User: Here are two sequences.
Target, type I 3-dehydroquinate dehydratase from Enterococcus, possibly one domain of it: MKREKQTRKLGGTVKPVIVKNVRIGEGNPKIVVPIVAPTAEDILAEATASQTLDCDLVEWRLDYYENVADFSDVCNLSQQVMERLGQKPLLLTFRTQKEGGEMAFSEENYFALYHELVKKGALDLLDIELFANPLAAQNFIFITKKKREKKFFFFYFFFFNFL
Starting binder, a 68-residue minibinder: MSLREEAERAVRKAREEIPEPIRRRAREILRRGYYYLLFFPVDGRLFAVKFTFDDDGEIVFLGAFLIL

This is the structural model for those sequences.
């Protein structure tokens, strides 16, 4: 990669990433509150409660959701969750069962869910597991960035087991 | 340096740089199920280190993530 273009895009400088009122890459560690509830009712109640918590971000663990296989429902619910978070960024995570999550998805369903969420859902950040299939993860990121279909920021987390 | 080695450096740095007020809140964070993300650069890439604390106040690392 050319030094000039790499420096401008990926940076010899690491600039903060600003998501709503949070400056990612600056200051103290960010406090994240996970929503791990199985029903839409409890998920929305936890999202509403998060506005008064002393936390920086809210994560919705999609693998705990009893209806996660219904992608239209998940997308609609993500919009309602985001509405209730106010100024706090929303991180969406489907944790695969191999990595300790609660729901078994095929690789195809995993990326299909994420494609639908990017296209029709609401999120500020997305946790993408790298090690199960690094090429598939990289292809998803490439395709998603190329389409530029949403006006919100995408940040991809690559999960490592154990450090 | 491999991506794993970069992540391991990120975790070591996080252990050294966690602010004292954060350490004093460890029990509250653990009881509520919250966790931390600490962000910093390694070799021009931005990493996040995910961690929490155990009952003894020791850091429990949950993962390292590359920010894209």
């Amino acid at each position: 990669m050319k030094r000039e273009k790499q420096t401008r895009k990926l940076g010899g400088t690491v600039k903060p990433v600003i998501v709503k009122n949070v400056r990612i890459g600056e200051g103290n560690p960010k406090i994240v509150v996970p929503i791990v509830a199985p029903t839409a009712e409890d998920i929305l109640a936890e999202a509403t409660a998060s506005q008064t918590l002393d936390c920086d971000l809210v994560e919705w663990r999609l693998d705990y959701y009893e209806n996660v296989a219904d992608f239209s429902d998940v997308c609609n619910l993500s919009q309602q969750v985001m509405e209730r978070l106010g100024q706090k960024p929303l991180l969406l995570t489907f944790r695969t069962q191999k990595e300790g999550g609660e729901m078994a998805f095929s690789e195809e369903n995993y990326f299909a869910l994420y494609h639908e969420l990017v296209k029709k859902g609401a999120l500020d950040l997305l946790d993408i597991e790298l090690f199960a299939n690094p090429l598939a993860a990289q292809n998803f990121i490439f395709i998603t960035k190329k389409k530029r279909e949403k006006k919100f920021f995408f940040f991809y987390f690559f999960f490592f087991n154990f450090l | 340096m491999s991506l794993r080695e970069e992540a391991e450096r990120a975790v070591r740095k996080a252990r050294e740089e966690i602010p004292e007020p954060i350490r004093r809140r460890a029990r509250e964070i653990l009881r509520r199920g919250y966790y931390y993300l600490l962000f910093f650069p390694v070799d021009g890439r931005l990493f996040a280190v995910k961690f929490t604390f155990d009952d003894d106040g020791e850091i429990v690392f949950l993962g390292a993530f590359l920010i894209l």
Where does the binder sit on the target?

Model: It lies along two target strands. Binder strand 1 (Y35 to P41) runs beside target residues P29 to V33, with backbone hydrogen bonds from Y35 to V32 and from L37 to K30. Strand 3 (A64 to L68) covers a phenylalanine-rich stretch, F152 to F158. Helix 2 adds a salt bridge from R25 to target D54, and the strand 1–strand 2 turn region meets a glycine-rich loop, G11 to V14. The surface is mostly greasy, with a few charges such as D54, E59 and R95 around it. All structures and binding outcomes discussed here come from computation; none is a laboratory result.

User: Start with strand 1. L37 rests on target V32, and its backbone bonds to K30. Will the target be bound less tightly after the mutation L37N?

Model: No, the prediction is about equally tight binding, so the starting design stays the current lead. The modelled binder shifts, and N37 now makes its backbone hydrogen bond with V32 instead of K30. Y35 gives up its own bond to V32. Asparagine is polar but uncharged, which may be why this greasy spot tolerates it.

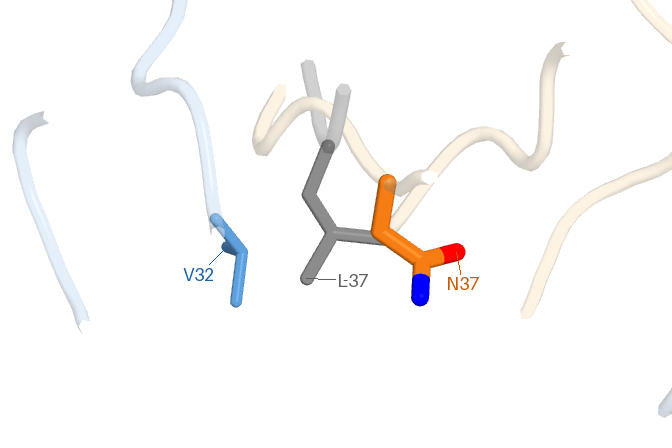
Close-up of L37N, with the old side chain in gray, the new one in orange and target V32 in blue. Dashes in these pictures mark polar contacts in a single prediction; the discussion ignores those that don't recur across predictions.

User: Next, the loop just before strand 1. Y34 lies against target I31 and V33. I wonder if you could help me understand the effect of Y34D on how well the binder recognises the target.

Model: Predicted recognition suffers, and the lead is unchanged. D34 has no lasting contact with the target, and neighbouring Y36 loses its hold on P29. A short, charged side chain probably cannot replace a large aromatic one beside isoleucine and valine.

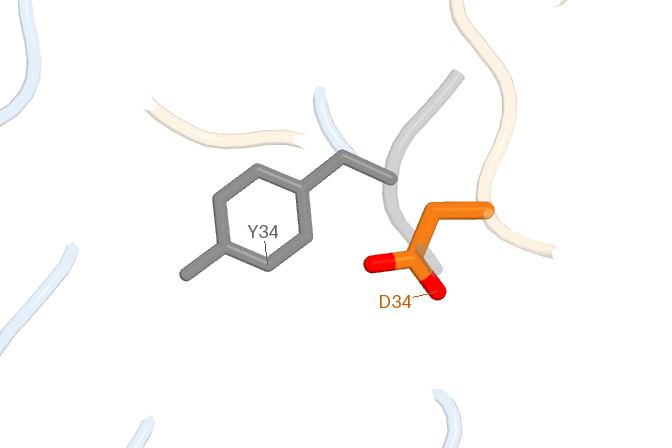
Close-up of Y34D, with no target residue near enough to be drawn.

User: Back to L37, which covers V32 in the current lead. Does L37E reduce predicted binding to the target?

Model: Yes, it reduces it, and the design is not carried forward. E37 still touches V32, and its backbone now bonds there, but its negative charge comes close to target E59. Repulsion between the two acids is a likely cost, one that the neutral asparagine avoids.

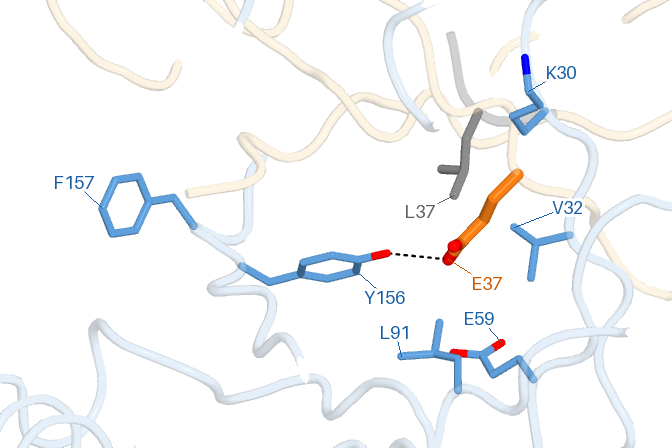
Close-up of L37E, with target K30, V32, E59, L91, Y156 and F157.

User: On strand 3, F65 rests on target F157. Explain what F65L does to the predicted binding of the binder.

Model: It leaves predicted binding essentially unchanged, so the lead stays. L65 settles against F155 and Y156 instead. Leucine is smaller and not aromatic, but it is still greasy, which seems to be enough here.

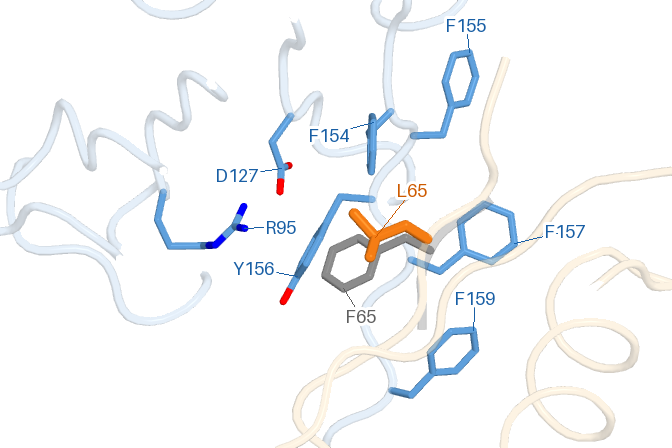
Close-up of F65L, with target residues including D127, F155, Y156 and F157.

User: Now a double mutation, Y35W/R45D. Y35 covers V32 and E59, hydrogen-bonds to E59 and pairs its backbone with V32; R45, on strand 2, only grazes V14. Will the target be bound less tightly?

Model: No, about equally tightly by prediction, and the lead stays. The binder shifts: W35 moves to P34, V36, R61 and Y64, while D45 still only grazes V14. New backbone bonds from L37 to V32 and F39 to K30 may make up for the one lost at position 35. The two mutations cannot be judged separately.

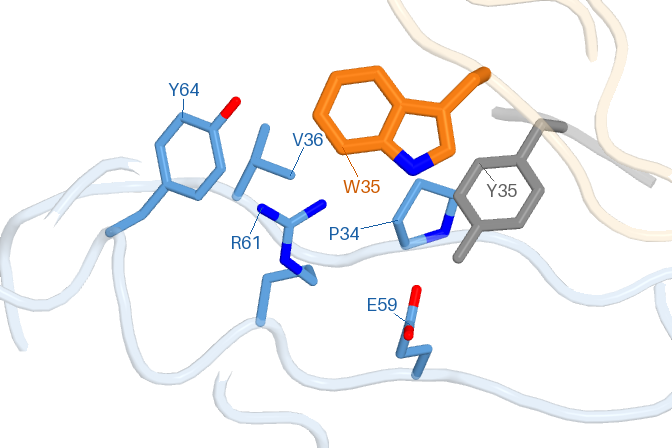
Close-up of Y35W from the Y35W/R45D design, with target P34, V36, E59, R61 and Y64.

User: I wonder if you could help me understand the effect of Y35F alone, given that Y35 hydrogen-bonds to E59 and lies over V32.

Model: Predicted recognition looks essentially the same, and the lead does not change. F35 has no hydroxyl, so the bond to E59 goes; the listed backbone bond to V32 goes too, leaving contact with P34. The E59 bond therefore looks dispensable, though the contacts don't show what offsets its loss.

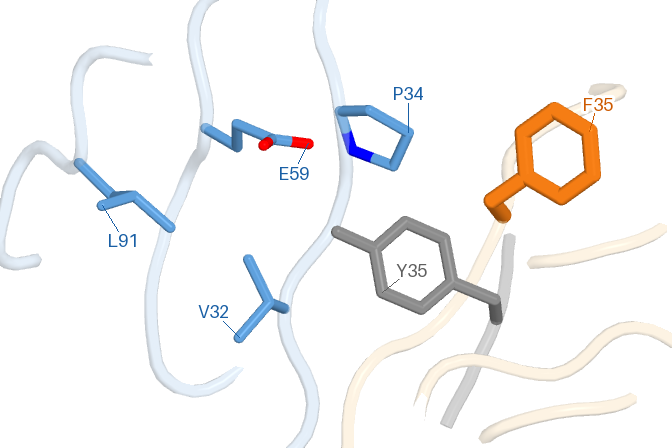
Close-up of Y35F, with target V32, P34, E59 and L91.

User: Its neighbour Y36 lies on target P29 and I31. Does Y36V reduce predicted binding?

Model: No, binding is predicted to hold, without any gain that would replace the lead. V36 reaches P29, K30 and I31 only lightly. Valine is smaller but still greasy, so it probably suits these neighbours well enough.

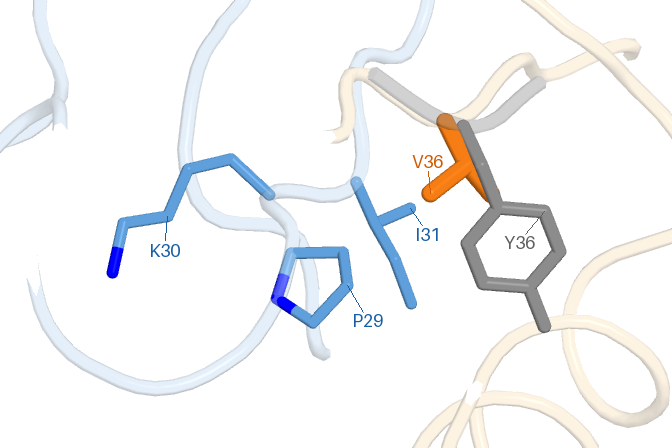
Close-up of Y36V, with target P29, K30 and I31.

User: On helix 1, A7 sits against target F160. Explain what A7I does to the predicted binding.

Model: It leaves it about where it was, and the lead stays. I7 still meets F160, while A64 swaps F160 for F158 and I29 lets go of I31. The larger greasy side chain is accepted, but it seems to add little to a contact alanine already makes.

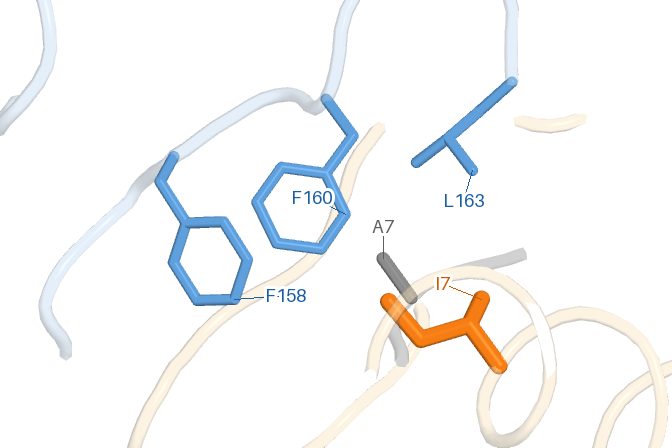
Close-up of A7I, with target F158, F160 and L163.

User: G33, in the loop before strand 1, just brushes P34. Will the target be bound less tightly after G33L?

Model: Yes, less tightly by prediction, so the design is set aside. L33 adds only faint touches to V32, V33 and P34. One possible reason is that this loop has little room for a bulky side chain.

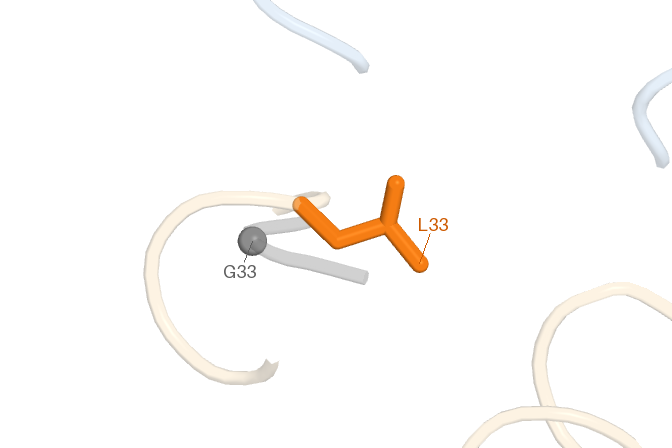
Close-up of G33L, with no target residue near enough to be drawn.

User: I wonder if you could help me understand the effect of G33I at that same position, where glycine has only light contact with P34.

Model: Predicted recognition suffers here too, and the lead stays. I33 does rest firmly on P34, yet Y34 loses I31 and A64 loses F160. Again, bulk in place of glycine may be the problem, and the new contact does not rescue it.

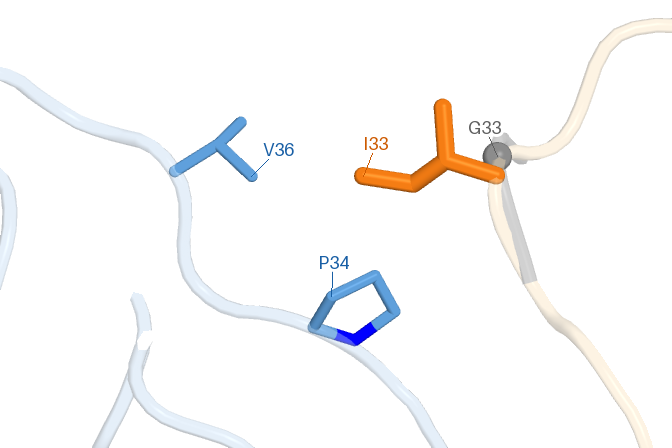
Close-up of G33I, with target P34 and V36.

User: Strand 3 again: I67 lies on target F155. Does I67V reduce predicted binding?

Model: No, it increases it, and the I67V design becomes the current lead. V67 keeps F155, while I29 and Y34 both lose I31 and L66 loses F158. The listed contacts don't explain the gain; a slightly smaller greasy side chain may simply fit better among the phenylalanines.

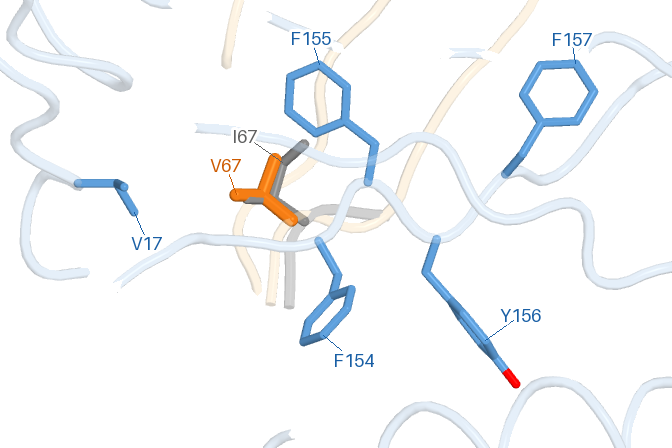
Close-up of I67V, with target V17, F154, F155, Y156 and F157.

User: With I67V in place, F65 touches F155 and F157. Explain what F65Q does to the predicted binding.

Model: It impairs it, so I67V remains the lead. Q65 gains a hydrogen bond to target D127 and still touches F155, Y156 and F157. Even so, a polar side chain among aromatic rings is probably a poor trade, whereas leucine at this position held its own.

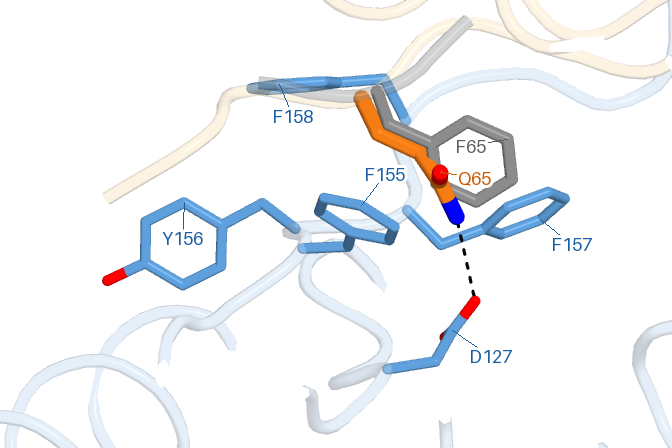
Close-up of F65Q, with target D127, F155, Y156, F157 and F158.

User: In this lead, Y34 lies on V33. Will the target be bound less tightly after Y34W?

Model: No, more tightly by prediction, and Y34W joins I67V in the current lead. W34 covers I31, V33 and L53. Its larger aromatic surface likely suits this greasy patch, where aspartate found nothing to hold.

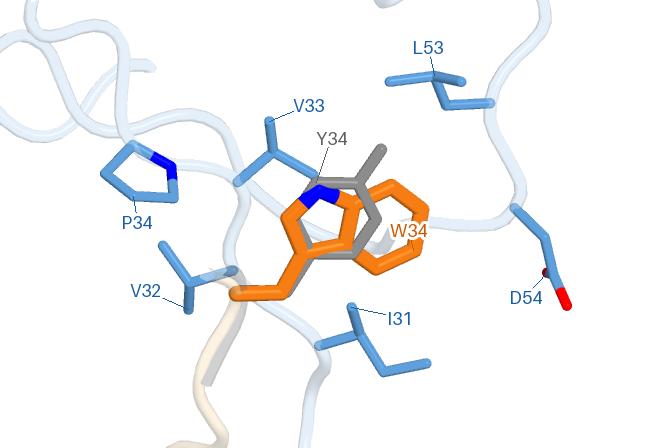
Close-up of Y34W, with target I31, V32, V33, P34, L53 and D54.

User: Now F39L/F65Q together. F39 touches I24, G25, K30 and F154; F65 touches F154, F155 and Y156. I wonder if you could help me understand the effect on recognition.

Model: Predicted recognition suffers badly, and the lead is kept. The binder shifts: L39 finds I24, K30, V32, L57 and F155, Q65 bonds to D127, and W34 loses L53. F65Q was unfavourable alone in the earlier lead, so its polarity may contribute, but the share due to F39L is unknown.

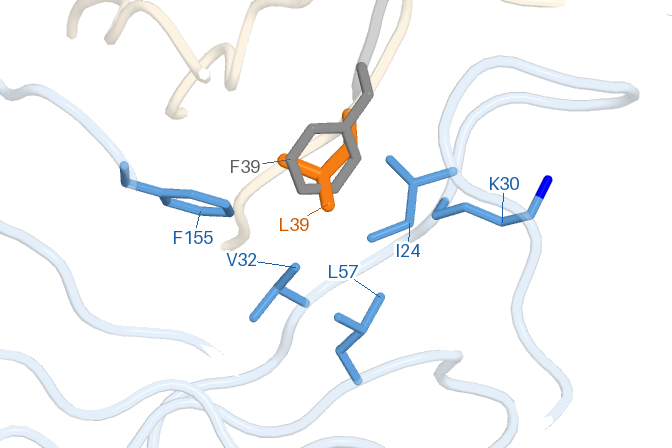
Close-up of F39L from the F39L/F65Q design, with target I24, K30, V32, L57 and F155.

User: At the end of strand 1, P41 sits on G11 and V14 of the target's glycine-rich loop. Does P41D reduce predicted binding?

Model: No, it increases it, and P41D is carried forward with I67V and Y34W. The D41 side chain hydrogen-bonds to the backbone of T13 and V14 while still touching G12 and V14. Proline's side chain cannot make such bonds, which may account for the gain, although the binder's placement shifts as well.

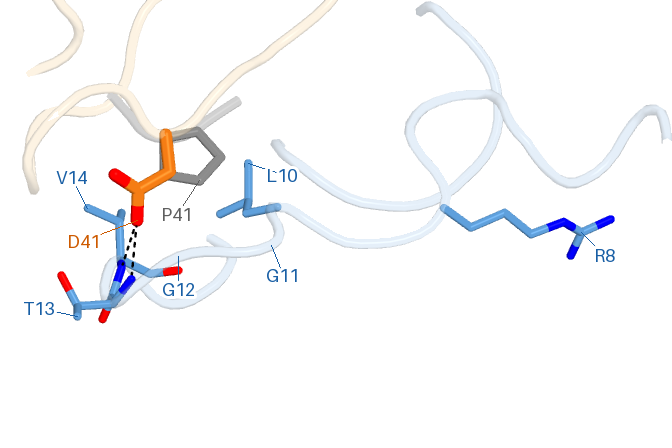
Close-up of P41D, with target R8, L10, G11, G12, T13 and V14.

User: Back to W34, which covers I31, V33 and L53. Explain what W34V does to the predicted binding.

Model: It impairs it severely, so tryptophan stays. V34 only skims I31 to P34 and misses L53, and the binder shifts. Valine is greasy, but probably too small to cover this patch.

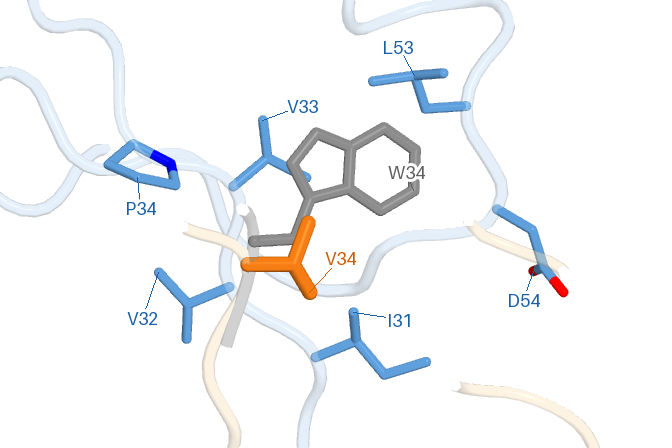
Close-up of W34V, with target I31, V32, V33, P34, L53 and D54.

User: What about an aromatic replacement there? Will the target be bound less tightly after W34F?

Model: Yes, much less tightly by prediction, and the lead is unchanged. F34 still meets I31, V33 and L53, so its own contacts don't explain the size of the drop. Phenylalanine's smaller ring may cover less of the patch; elsewhere, P19 loses Q6 and L68 loses I141.

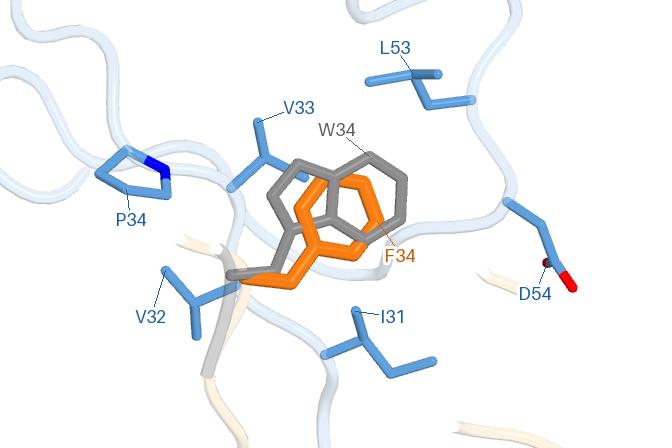
Close-up of W34F, with target I31, V32, V33, P34, L53 and D54.

User: I wonder if you could help me understand the effect of F65I, given that F65 lies on F155 and F157 in the current lead.

Model: Predicted recognition looks essentially the same, so the lead stays. I65 keeps both phenylalanines. As with leucine, a greasy side chain without a ring appears to serve here.

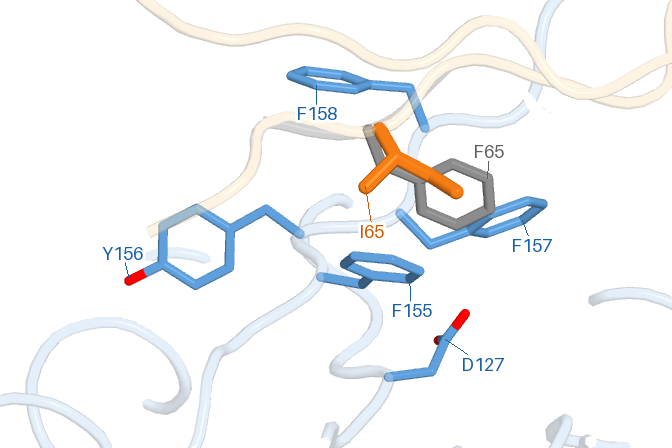
Close-up of F65I, with target D127, F155, Y156, F157 and F158.

User: Now F40V/A48G. F40, on strand 1, only brushes L10, and A48, on strand 2, only brushes F155. Does the pair reduce predicted binding?

Model: No, it increases it, and both mutations enter the lead. Neither V40 nor G48 keeps a steady target contact, and D41 loses its bond to the V14 backbone. The contacts don't explain the gain, and nothing separates one mutation's effect from the other's.

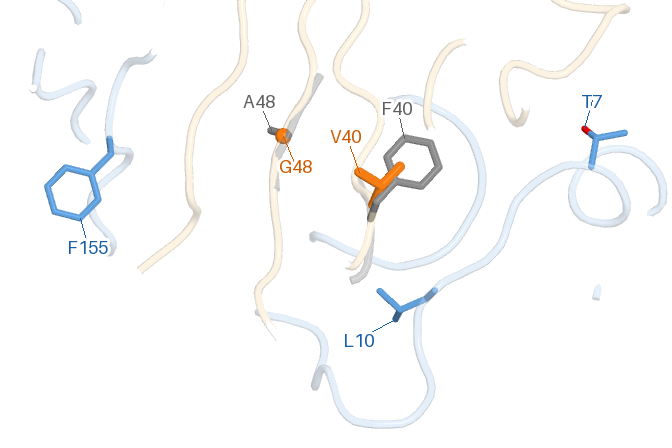
Close-up of F40V/A48G, with target T7, L10 and F155.

User: Which design is the overall best, then?

Model: The last lead, carrying Y34W, F40V, P41D, A48G and I67V. It is predicted to bind far better than the starting design, and its modelled interface is confident.
Final binder: MSLREEAERAVRKAREEIPEPIRRRAREILRRGWYYLLFVDVDGRLFGVKFTFDDDGEIVFLGAFLVL

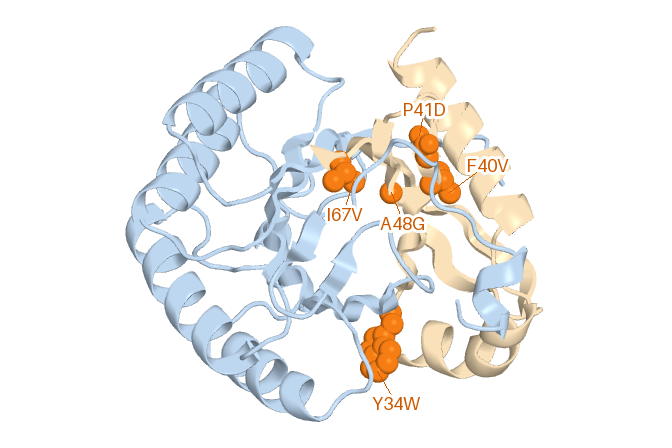
The whole final complex, with the target in pale blue, the binder in pale orange and the side chains that differ from the start as orange spheres.

User: So what does this target want from a binder?

Model: The predictions favor a broad, greasy strand surface with polar groups only where they have a partner. Position 34 matters most clearly: tryptophan over I31, V33 and L53 is preferred, while aspartate, valine and even phenylalanine do worse. Position 65, facing the phenylalanine-rich strand, wants a greasy side chain; phenylalanine, leucine and isoleucine are predicted to be about equal, and glutamine is best avoided. Position 67 favors valine over isoleucine.

At position 37, keep negative charge away from E59; leucine or neutral asparagine will do. Leave glycine at 33, since both bulky replacements are predicted to hurt. Positions 7, 35 and 36 are more forgiving.

Beside the G11 to V14 loop, aspartate at 41 is preferred to proline. Its hydrogen bonds are a tentative explanation, because they are not among the final model's listed contacts, though D41 still touches G11 and V14. Valine at 40 and glycine at 48 help as a pair, with the credit unassigned. The salt bridge from R25 to D54 is worth keeping on general grounds, but no mutation tests it.